Designing a small binder for a Ramlibacter elongation factor

A phenylalanine on a loop of the target is the most distinctive residue of this site, with several side chains of the starting binder gathered around it. The target is a GreA/GreB family elongation factor from Ramlibacter, and the binder is a helical miniprotein of 90 residues. All structures and binding effects here are model predictions, not experimental findings.

The target sequence: MQSFVPRPPGRIVTQTDYVHLTRLLREGGPELPGASEVELALREGVLLASSSVAPGVVTMGAQVFLVGDADEPPTQVTLVYPQDADSASGRISVLSPLGAGLFGLSVGETASWRAFGRVHSARIVSVLAKHANARGVAP

The starting binder: SVEEAYEELLELIKGAPAMLAFFKERFEVAKRMIRRGYLDDEGLKSFPRGVAKRFPGQRRLAKRAERKLLRVLRLVAREVEREARREGAQ

Predicted structure:
Amino acid sequence: MQSFVPRPPGRIVTQTDYVHLTRLLREGGPELPGASEVELALREGVLLASSSVAPGVVTMGAQVFLVGDADEPPTQVTLVYPQDADSASGRISVLSPLGAGLFGLSVGETASWRAFGRVHSARIVSVLAKHANARGVAP
Amino acid sequence: SVEEAYEELLELIKGAPAMLAFFKERFEVAKRMIRRGYLDDEGLKSFPRGVAKRFPGQRRLAKRAERKLLRVLRLVAREVEREARREGAQ
Repeated sequence: MQSFVPRPPGRIVTQTDYVHLTRLLREGGPELPGASEVELALREGVLLASSSVAPGVVTMGAQVFLVGDADEPPTQVTLVYPQDADSASGRISVLSPLGAGLFGLSVGETASWRAFGRVHSARIVSVLAKHANARGVAP
Repeated sequence: SVEEAYEELLELIKGAPAMLAFFKERFEVAKRMIRRGYLDDEGLKSFPRGVAKRFPGQRRLAKRAERKLLRVLRLVAREVEREARREGAQ
């Protein structure tokens, strides 16, 4: 009998990202709009070793391809730390509303966030992790 | 209006063809990103920065153009906010 519907899995967080983002949030300057969403992801997300994380998970440094409308070409953004943000080149701070909405999600999921008084959403259609398989860990 | 502010930017730099082409492209990308929510207030403020370094012989003009682009982008963001407010009032 299916009387219980499992909750969708939460955000997926690598051990490396956990350490660096925890430090960022403790030592960072002014509080940014996405800080509490990232803090929640770190607290309640599924913590995995980097070698155990599927390639389609949005991790720090990942190139993420987003579609808002089904008939439009994907937009590429790169998820970075605030000091490395450069909006003109698509490098989006993890502590921005969009960045915090993406962090720890996977290909096929829909991110949502608020900007300029409006709730936006976009589907994650592809993720290229910055350091995926760089170490060549055998299965 | 967005149109009026954008025409002011284009008029300012119409005598600098490379700069004109660059700012037109920057505006189209930024406008799309704002309307899709891919830029927030901080991303919008920083989007026009650094262009003056690409045009070292025209640094003063490029800095003026950066400020006008920022004004145009703020007006685009205000349009998004007004649309959202209208929708929420319904």

That phenylalanine is the target's Phe116, initially met by binder residues Ile34, Leu44, Ala77 and Glu81. A binder loop around Gly37 and Tyr38 lies against the target's Trp113, while the binder's third helix runs past a target loop from Ala85 to Ala88. Each candidate makes one or more swaps in the running best, which at first is the starting binder.

1. What does G88A do to binding? Nothing notable, according to the prediction. Binder position 88 lies near the end of the fourth helix and makes no steady target contact as either glycine or alanine. Alanine generally suits a helix better, but no benefit shows here, and the running best stays as it is.

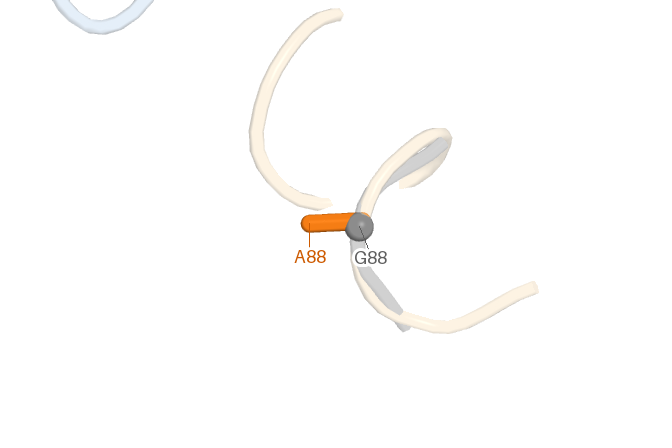
G88A, with no target residue near enough to draw; in the close-ups the old side chain is gray, the new one orange and target residues blue. Each close-up shows one of several predicted models, with close polar atoms joined by dashes; the text goes by what most predictions agree on, which may be fewer bonds.

2. Would the binder hold the target more firmly with R26E? No, it is predicted to hold far less firmly. Arg26, in the binder's second helix, only grazes the target's Ala88, and glutamate does the same. Elsewhere, the binder's Glu83 loses its salt bridge to the target's Arg118. The local contact hardly explains so large a drop, though a new negative charge may be unwelcome near a target loop that carries Asp86. The swap is dropped.

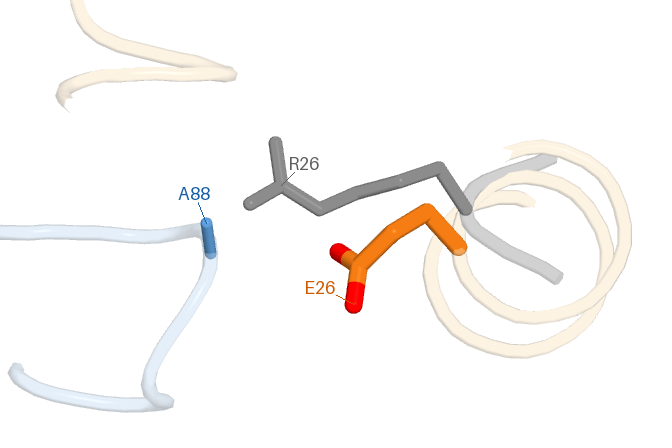
R26E beside the target's Ala88.

3. Should we worry about R32T+D40A? Yes, binding is predicted to worsen. Position 32, in the binder's second helix, has no steady target contact before or after. The binder's loop residue Asp40 rests against the target's Pro97, whereas alanine there leans on Phe116 instead. That change of partner could be the cost, but the swaps come together and neither can be blamed alone. Both are discarded.

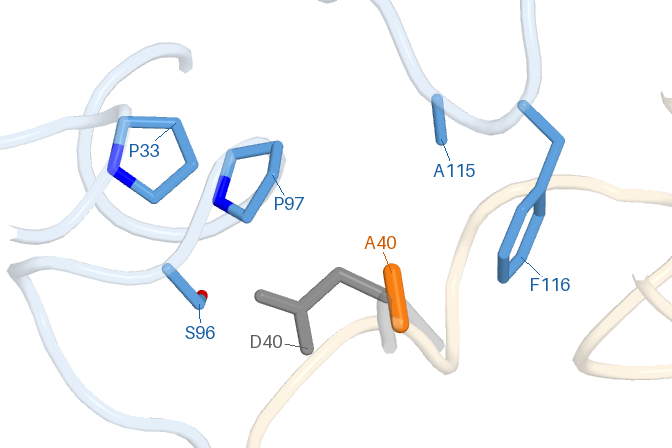
D40A among the target's Pro33, Ser96, Pro97, Ala115 and Phe116.

4. In the model, does L44M+A84E tighten or loosen the complex? Neither; it is essentially unchanged. In the binder's third helix, methionine takes over the packing of Leu44 against the target's Phe116, a natural exchange between nonpolar side chains of similar size. In the fourth helix, Glu84 keeps alanine's contact with the target's Arg118 and also reaches Gly117, but forms no salt bridge. The pair is not kept.

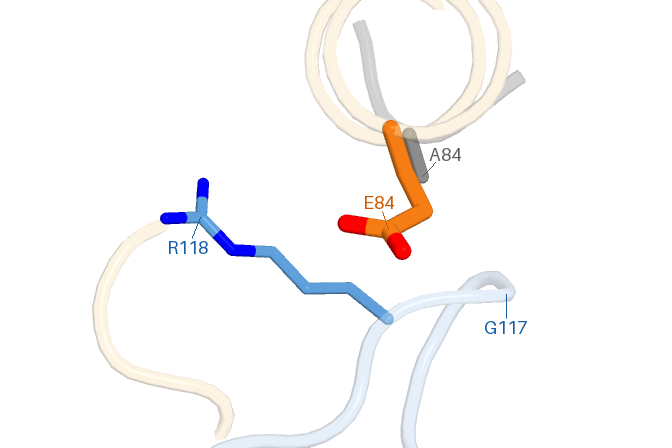
A84E next to the target's Gly117 and Arg118.

5. Should P48A count as a gain-of-binding swap? Yes, it gains predicted binding and becomes the running best. Neither proline nor alanine at this position in the binder's third helix makes steady contact with the target. Nearby, however, the binder's Ser46 gains hydrogen bonds to the backbone of the target's Ala85 and Asp86, and the binder's Arg26 gains one to the backbone of the target's Ala88. Proline lacks the amide hydrogen a helix relies on, so removing it may let this helix settle against the target loop. The salt bridge from the binder's Glu83 to Arg118 disappears here too, which suggests it is dispensable.

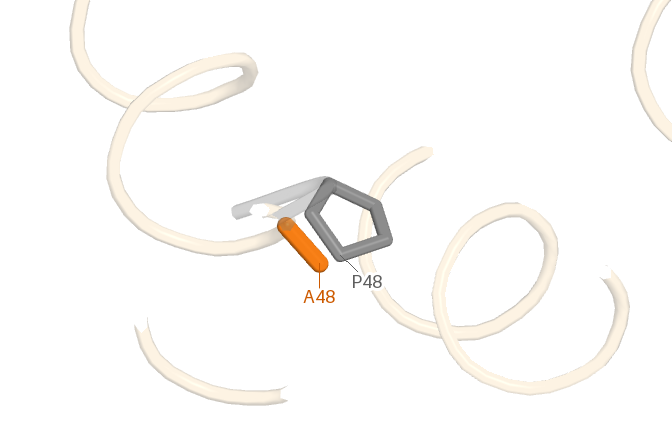
P48A, with no target residue close enough to show.

6. What does Y38R+D40N do to binding? It greatly weakens predicted binding. In the running best, the binder's Tyr38 lies against the target's largely nonpolar patch around Leu98 and Trp113, and Asp40 against the target's Pro97. The candidate cannot be placed reliably on the target, so its new contacts are unknown. A charged arginine may suit that patch poorly, but asparagine could also be disturbing the binder's loop. Neither swap goes forward.

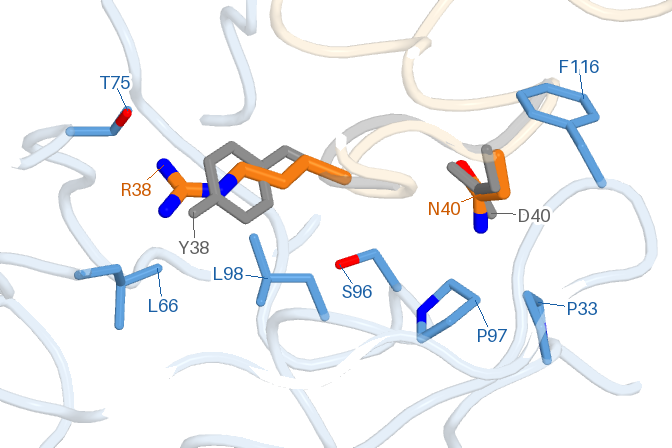
Y38R+D40N laid onto the earlier design's pose, near the target's Leu66, Thr75, Pro97, Leu98 and Phe116.

7. Would the binder grip more firmly if it carried L20K+R26M? Yes, the model favors a firmer grip, and this becomes the running best, with Ala48 retained. Both swaps are in the binder's second helix. Position 20 makes no steady target contact as leucine or lysine. At position 26, arginine's hydrogen bond to the backbone of the target's Ala88 gives way to methionine packing against that residue. A flexible nonpolar chain plausibly suits alanine's methyl group, although the credit belongs to the pair.

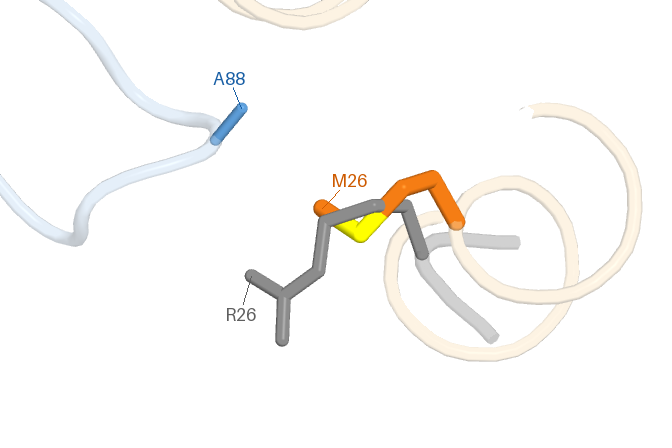
R26M alongside the target's Ala88.

8. Is D41E any cause for concern? No, it seems to leave modelled binding alone. Asp41, in the binder's third helix, just brushes the target's Phe116. Glutamate keeps the charge and adds a little length, yet the contact remains marginal. The running best keeps its aspartate.

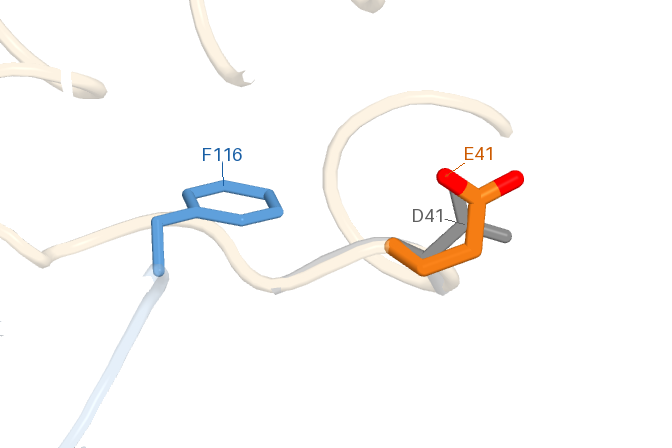
D41E near the target's Phe116.

9. Does A18K+D41E make the computed complex tighter or looser? Neither, to any notable degree. Binder position 18, in the second helix, has no steady target contact as alanine or lysine, so the added charge finds no partner there. Glu41 again only skims the target's Phe116, and the pair is set aside.

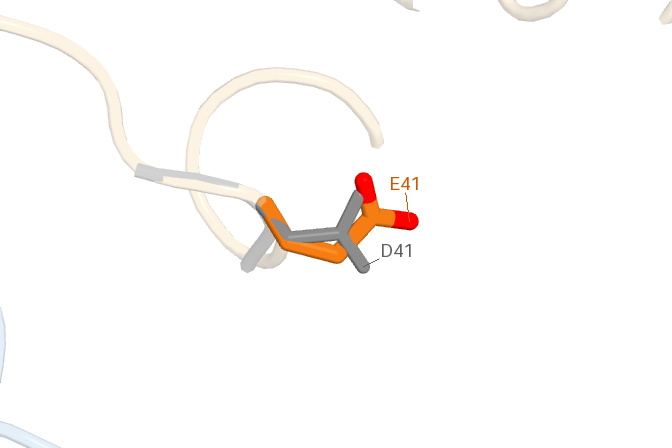
D41E, with no target residue drawn in this view.

10. Is G88A a gain-of-binding swap on the current running best? No, its predicted effect is neutral once more. The swaps adopted since the first candidate have not brought the end of the binder's fourth helix into steady contact, with either residue at this position. Glycine stays.

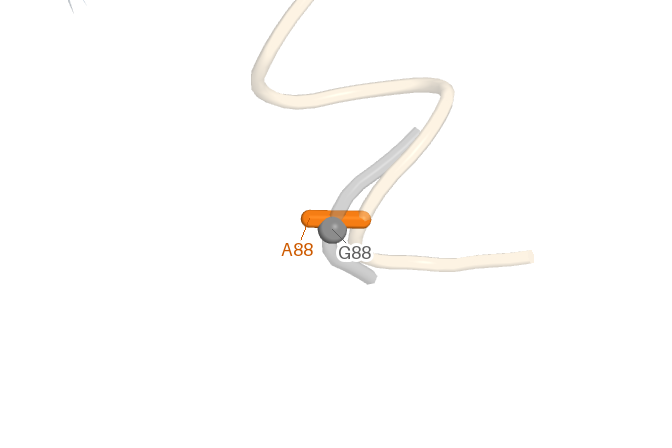
G88A, with no target residue within drawing range.

11. What effect does A18K+E25K have on binding? Predicted binding holds steady. The swaps make the binder's second helix more positive, but neither position engages the target before or after. Even reversing the charge right beside the binder's Met26 goes unnoticed in this pair, which is not adopted.

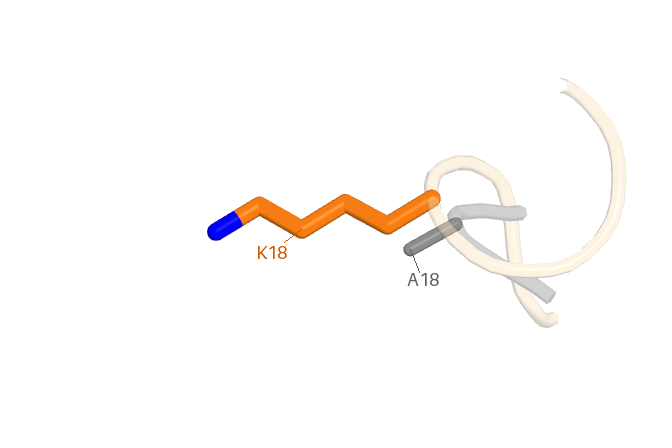
A18K, with no target residue near enough to appear.

12. Would E81K give the binder a firmer hold? No, the predicted hold is about as firm as before. Glu81, in the binder's fourth helix, lies against the target's Phe116, and so does lysine. The ring probably meets the hydrocarbon stretch that both side chains share, making the charge at the tip unimportant. The running best is unchanged.

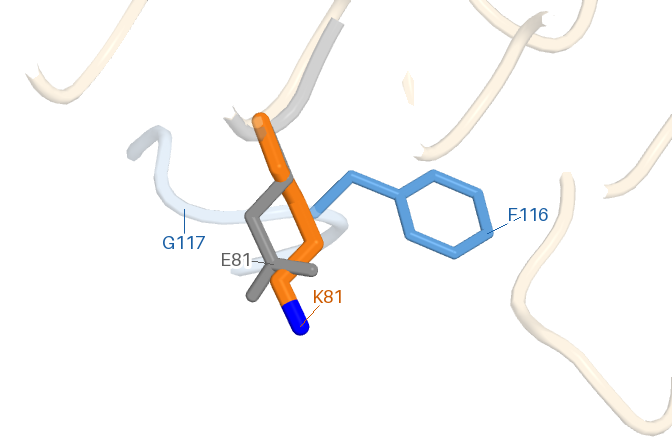
E81K by the target's Phe116 and Gly117.

13. Need we worry about E81L? No, binding is expected to stay much the same. Leucine preserves the contact that the binder's Glu81 makes with the target's Phe116. A fully nonpolar side chain might seem a better partner for an aromatic ring, but acidic, basic and nonpolar residues all fare alike here. Glutamate remains.

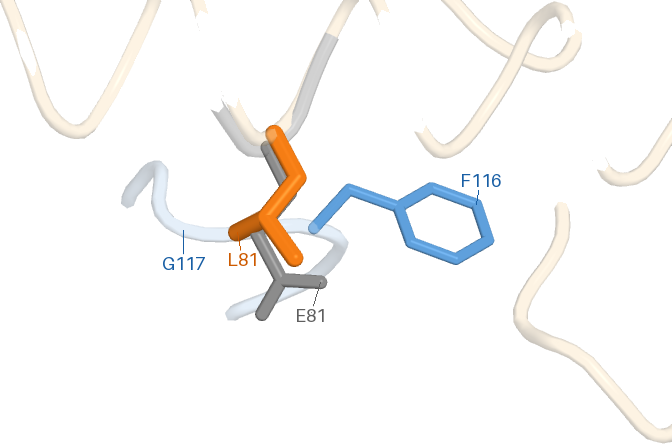
E81L with the target's Phe116 and Gly117.

14. In the model, does D40V tighten or loosen the complex? It loosens it, and the swap is rejected. Valine keeps the contact that the binder's Asp40 has with the target's Pro97 and adds one with Phe116, while the binder's Leu44 loses its own contact with that ring. Alanine at position 40 also turns toward Phe116, in another weaker candidate. A nonpolar residue here may disturb the packing around the ring, or aspartate may help shape the binder's loop.

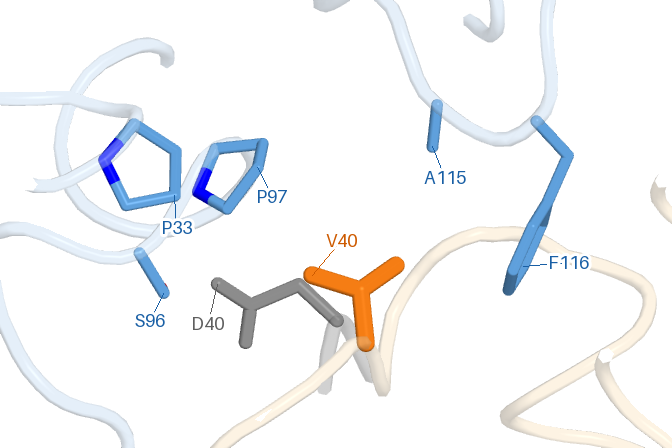
D40V amid the target's Pro33, Ser96, Pro97, Ala115 and Phe116.

15. Does G37S+G50Q qualify as a gain-of-binding variant? No, it loses a great deal of predicted binding and is discarded. In the binder's loop, Ser37 keeps glycine's backbone hydrogen bond to the target's Trp113, and both packs against and hydrogen bonds to the target's His120. In the third helix, Gln50 presses on the target's Asp86, where glycine only grazed Asp86 and Ala88. Meanwhile the binder's Arg36 trades its backbone hydrogen bond to His120 for a bond to the backbone of the target's Pro73, and the binder's Ile34 and Leu44 both come off Phe116. Added bulk at either glycine may push the binder out of place; the pair cannot tell us which.

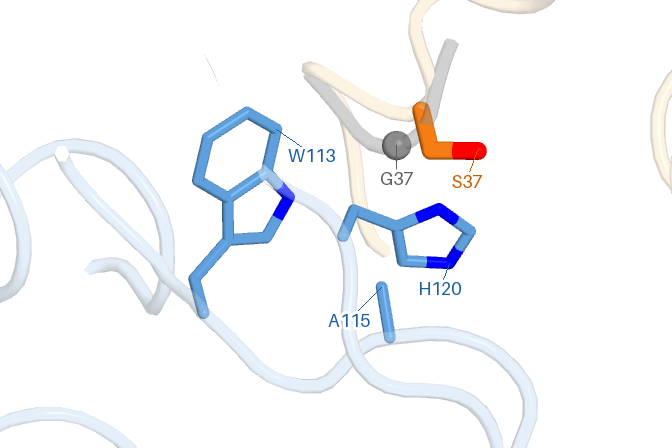
G37S near the target's Trp113, Ala115 and His120.

16. What does Y38N do to binding? Very little, in the prediction. The binder's Tyr38 spans the target's Thr75, Leu98 and Trp113, while the smaller asparagine reaches only Leu98. The contacts do not explain why this costs so little. It does suggest that losing the ring is not, alone, what undoes Y38R+D40N. Tyrosine stays.

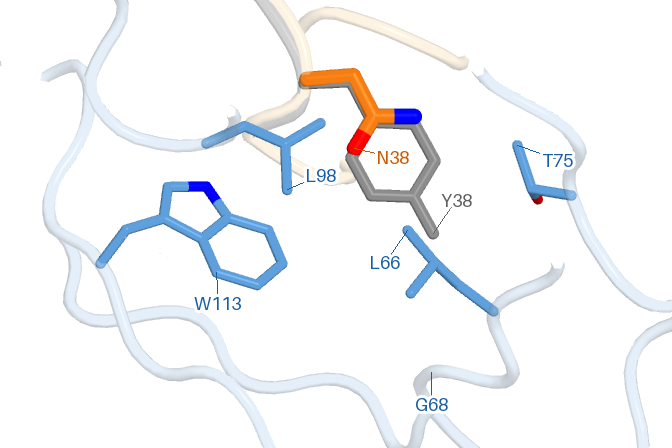
Y38N among the target's Leu66, Gly68, Thr75, Leu98 and Trp113.

The best design overall is candidate 7, carrying L20K+R26M+P48A. It is predicted to bind far better than the starting binder, with a confidently modelled interface.

Its sequence: SVEEAYEELLELIKGAPAMKAFFKEMFEVAKRMIRRGYLDDEGLKSFARGVAKRFPGQRRLAKRAERKLLRVLRLVAREVEREARREGAQ

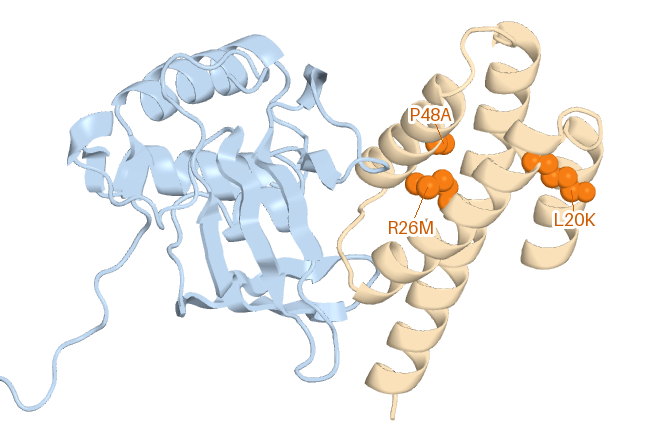
The final complex, with the target pale blue, the binder pale orange and the side chains that differ from the start as orange spheres.

So what does this target want? The predictions favor keeping its Phe116 surrounded by the binder's Ile34, Leu44, Ala77 and Glu81. Position 44 appears to suit a sizeable nonpolar side chain, while 81 accepts glutamate, lysine or leucine. In the binder's loop, they favor retaining Gly37, whose backbone bonds to the target's Trp113, and Asp40 against the target's Pro97, while position 38 tolerates tyrosine or asparagine. The binder's Arg36, Lys53 and Glu87 form salt bridges with the target's Glu72, Asp86 and Arg118 respectively, though no candidate swaps them.

Along the target loop from Ala85 to Ala88, the predictions favor Gly43 and Ser46 for hydrogen bonds, Phe47 for packing, alanine over proline at binder position 48, and methionine at 26, tested together with Lys20. They disfavor glutamate at 26, small nonpolar residues at 40, the Arg38 and Asn40 combination, and enlarging Gly37 and Gly50 together. New contacts look like a poor bargain when they come with lost packing on the target's Phe116.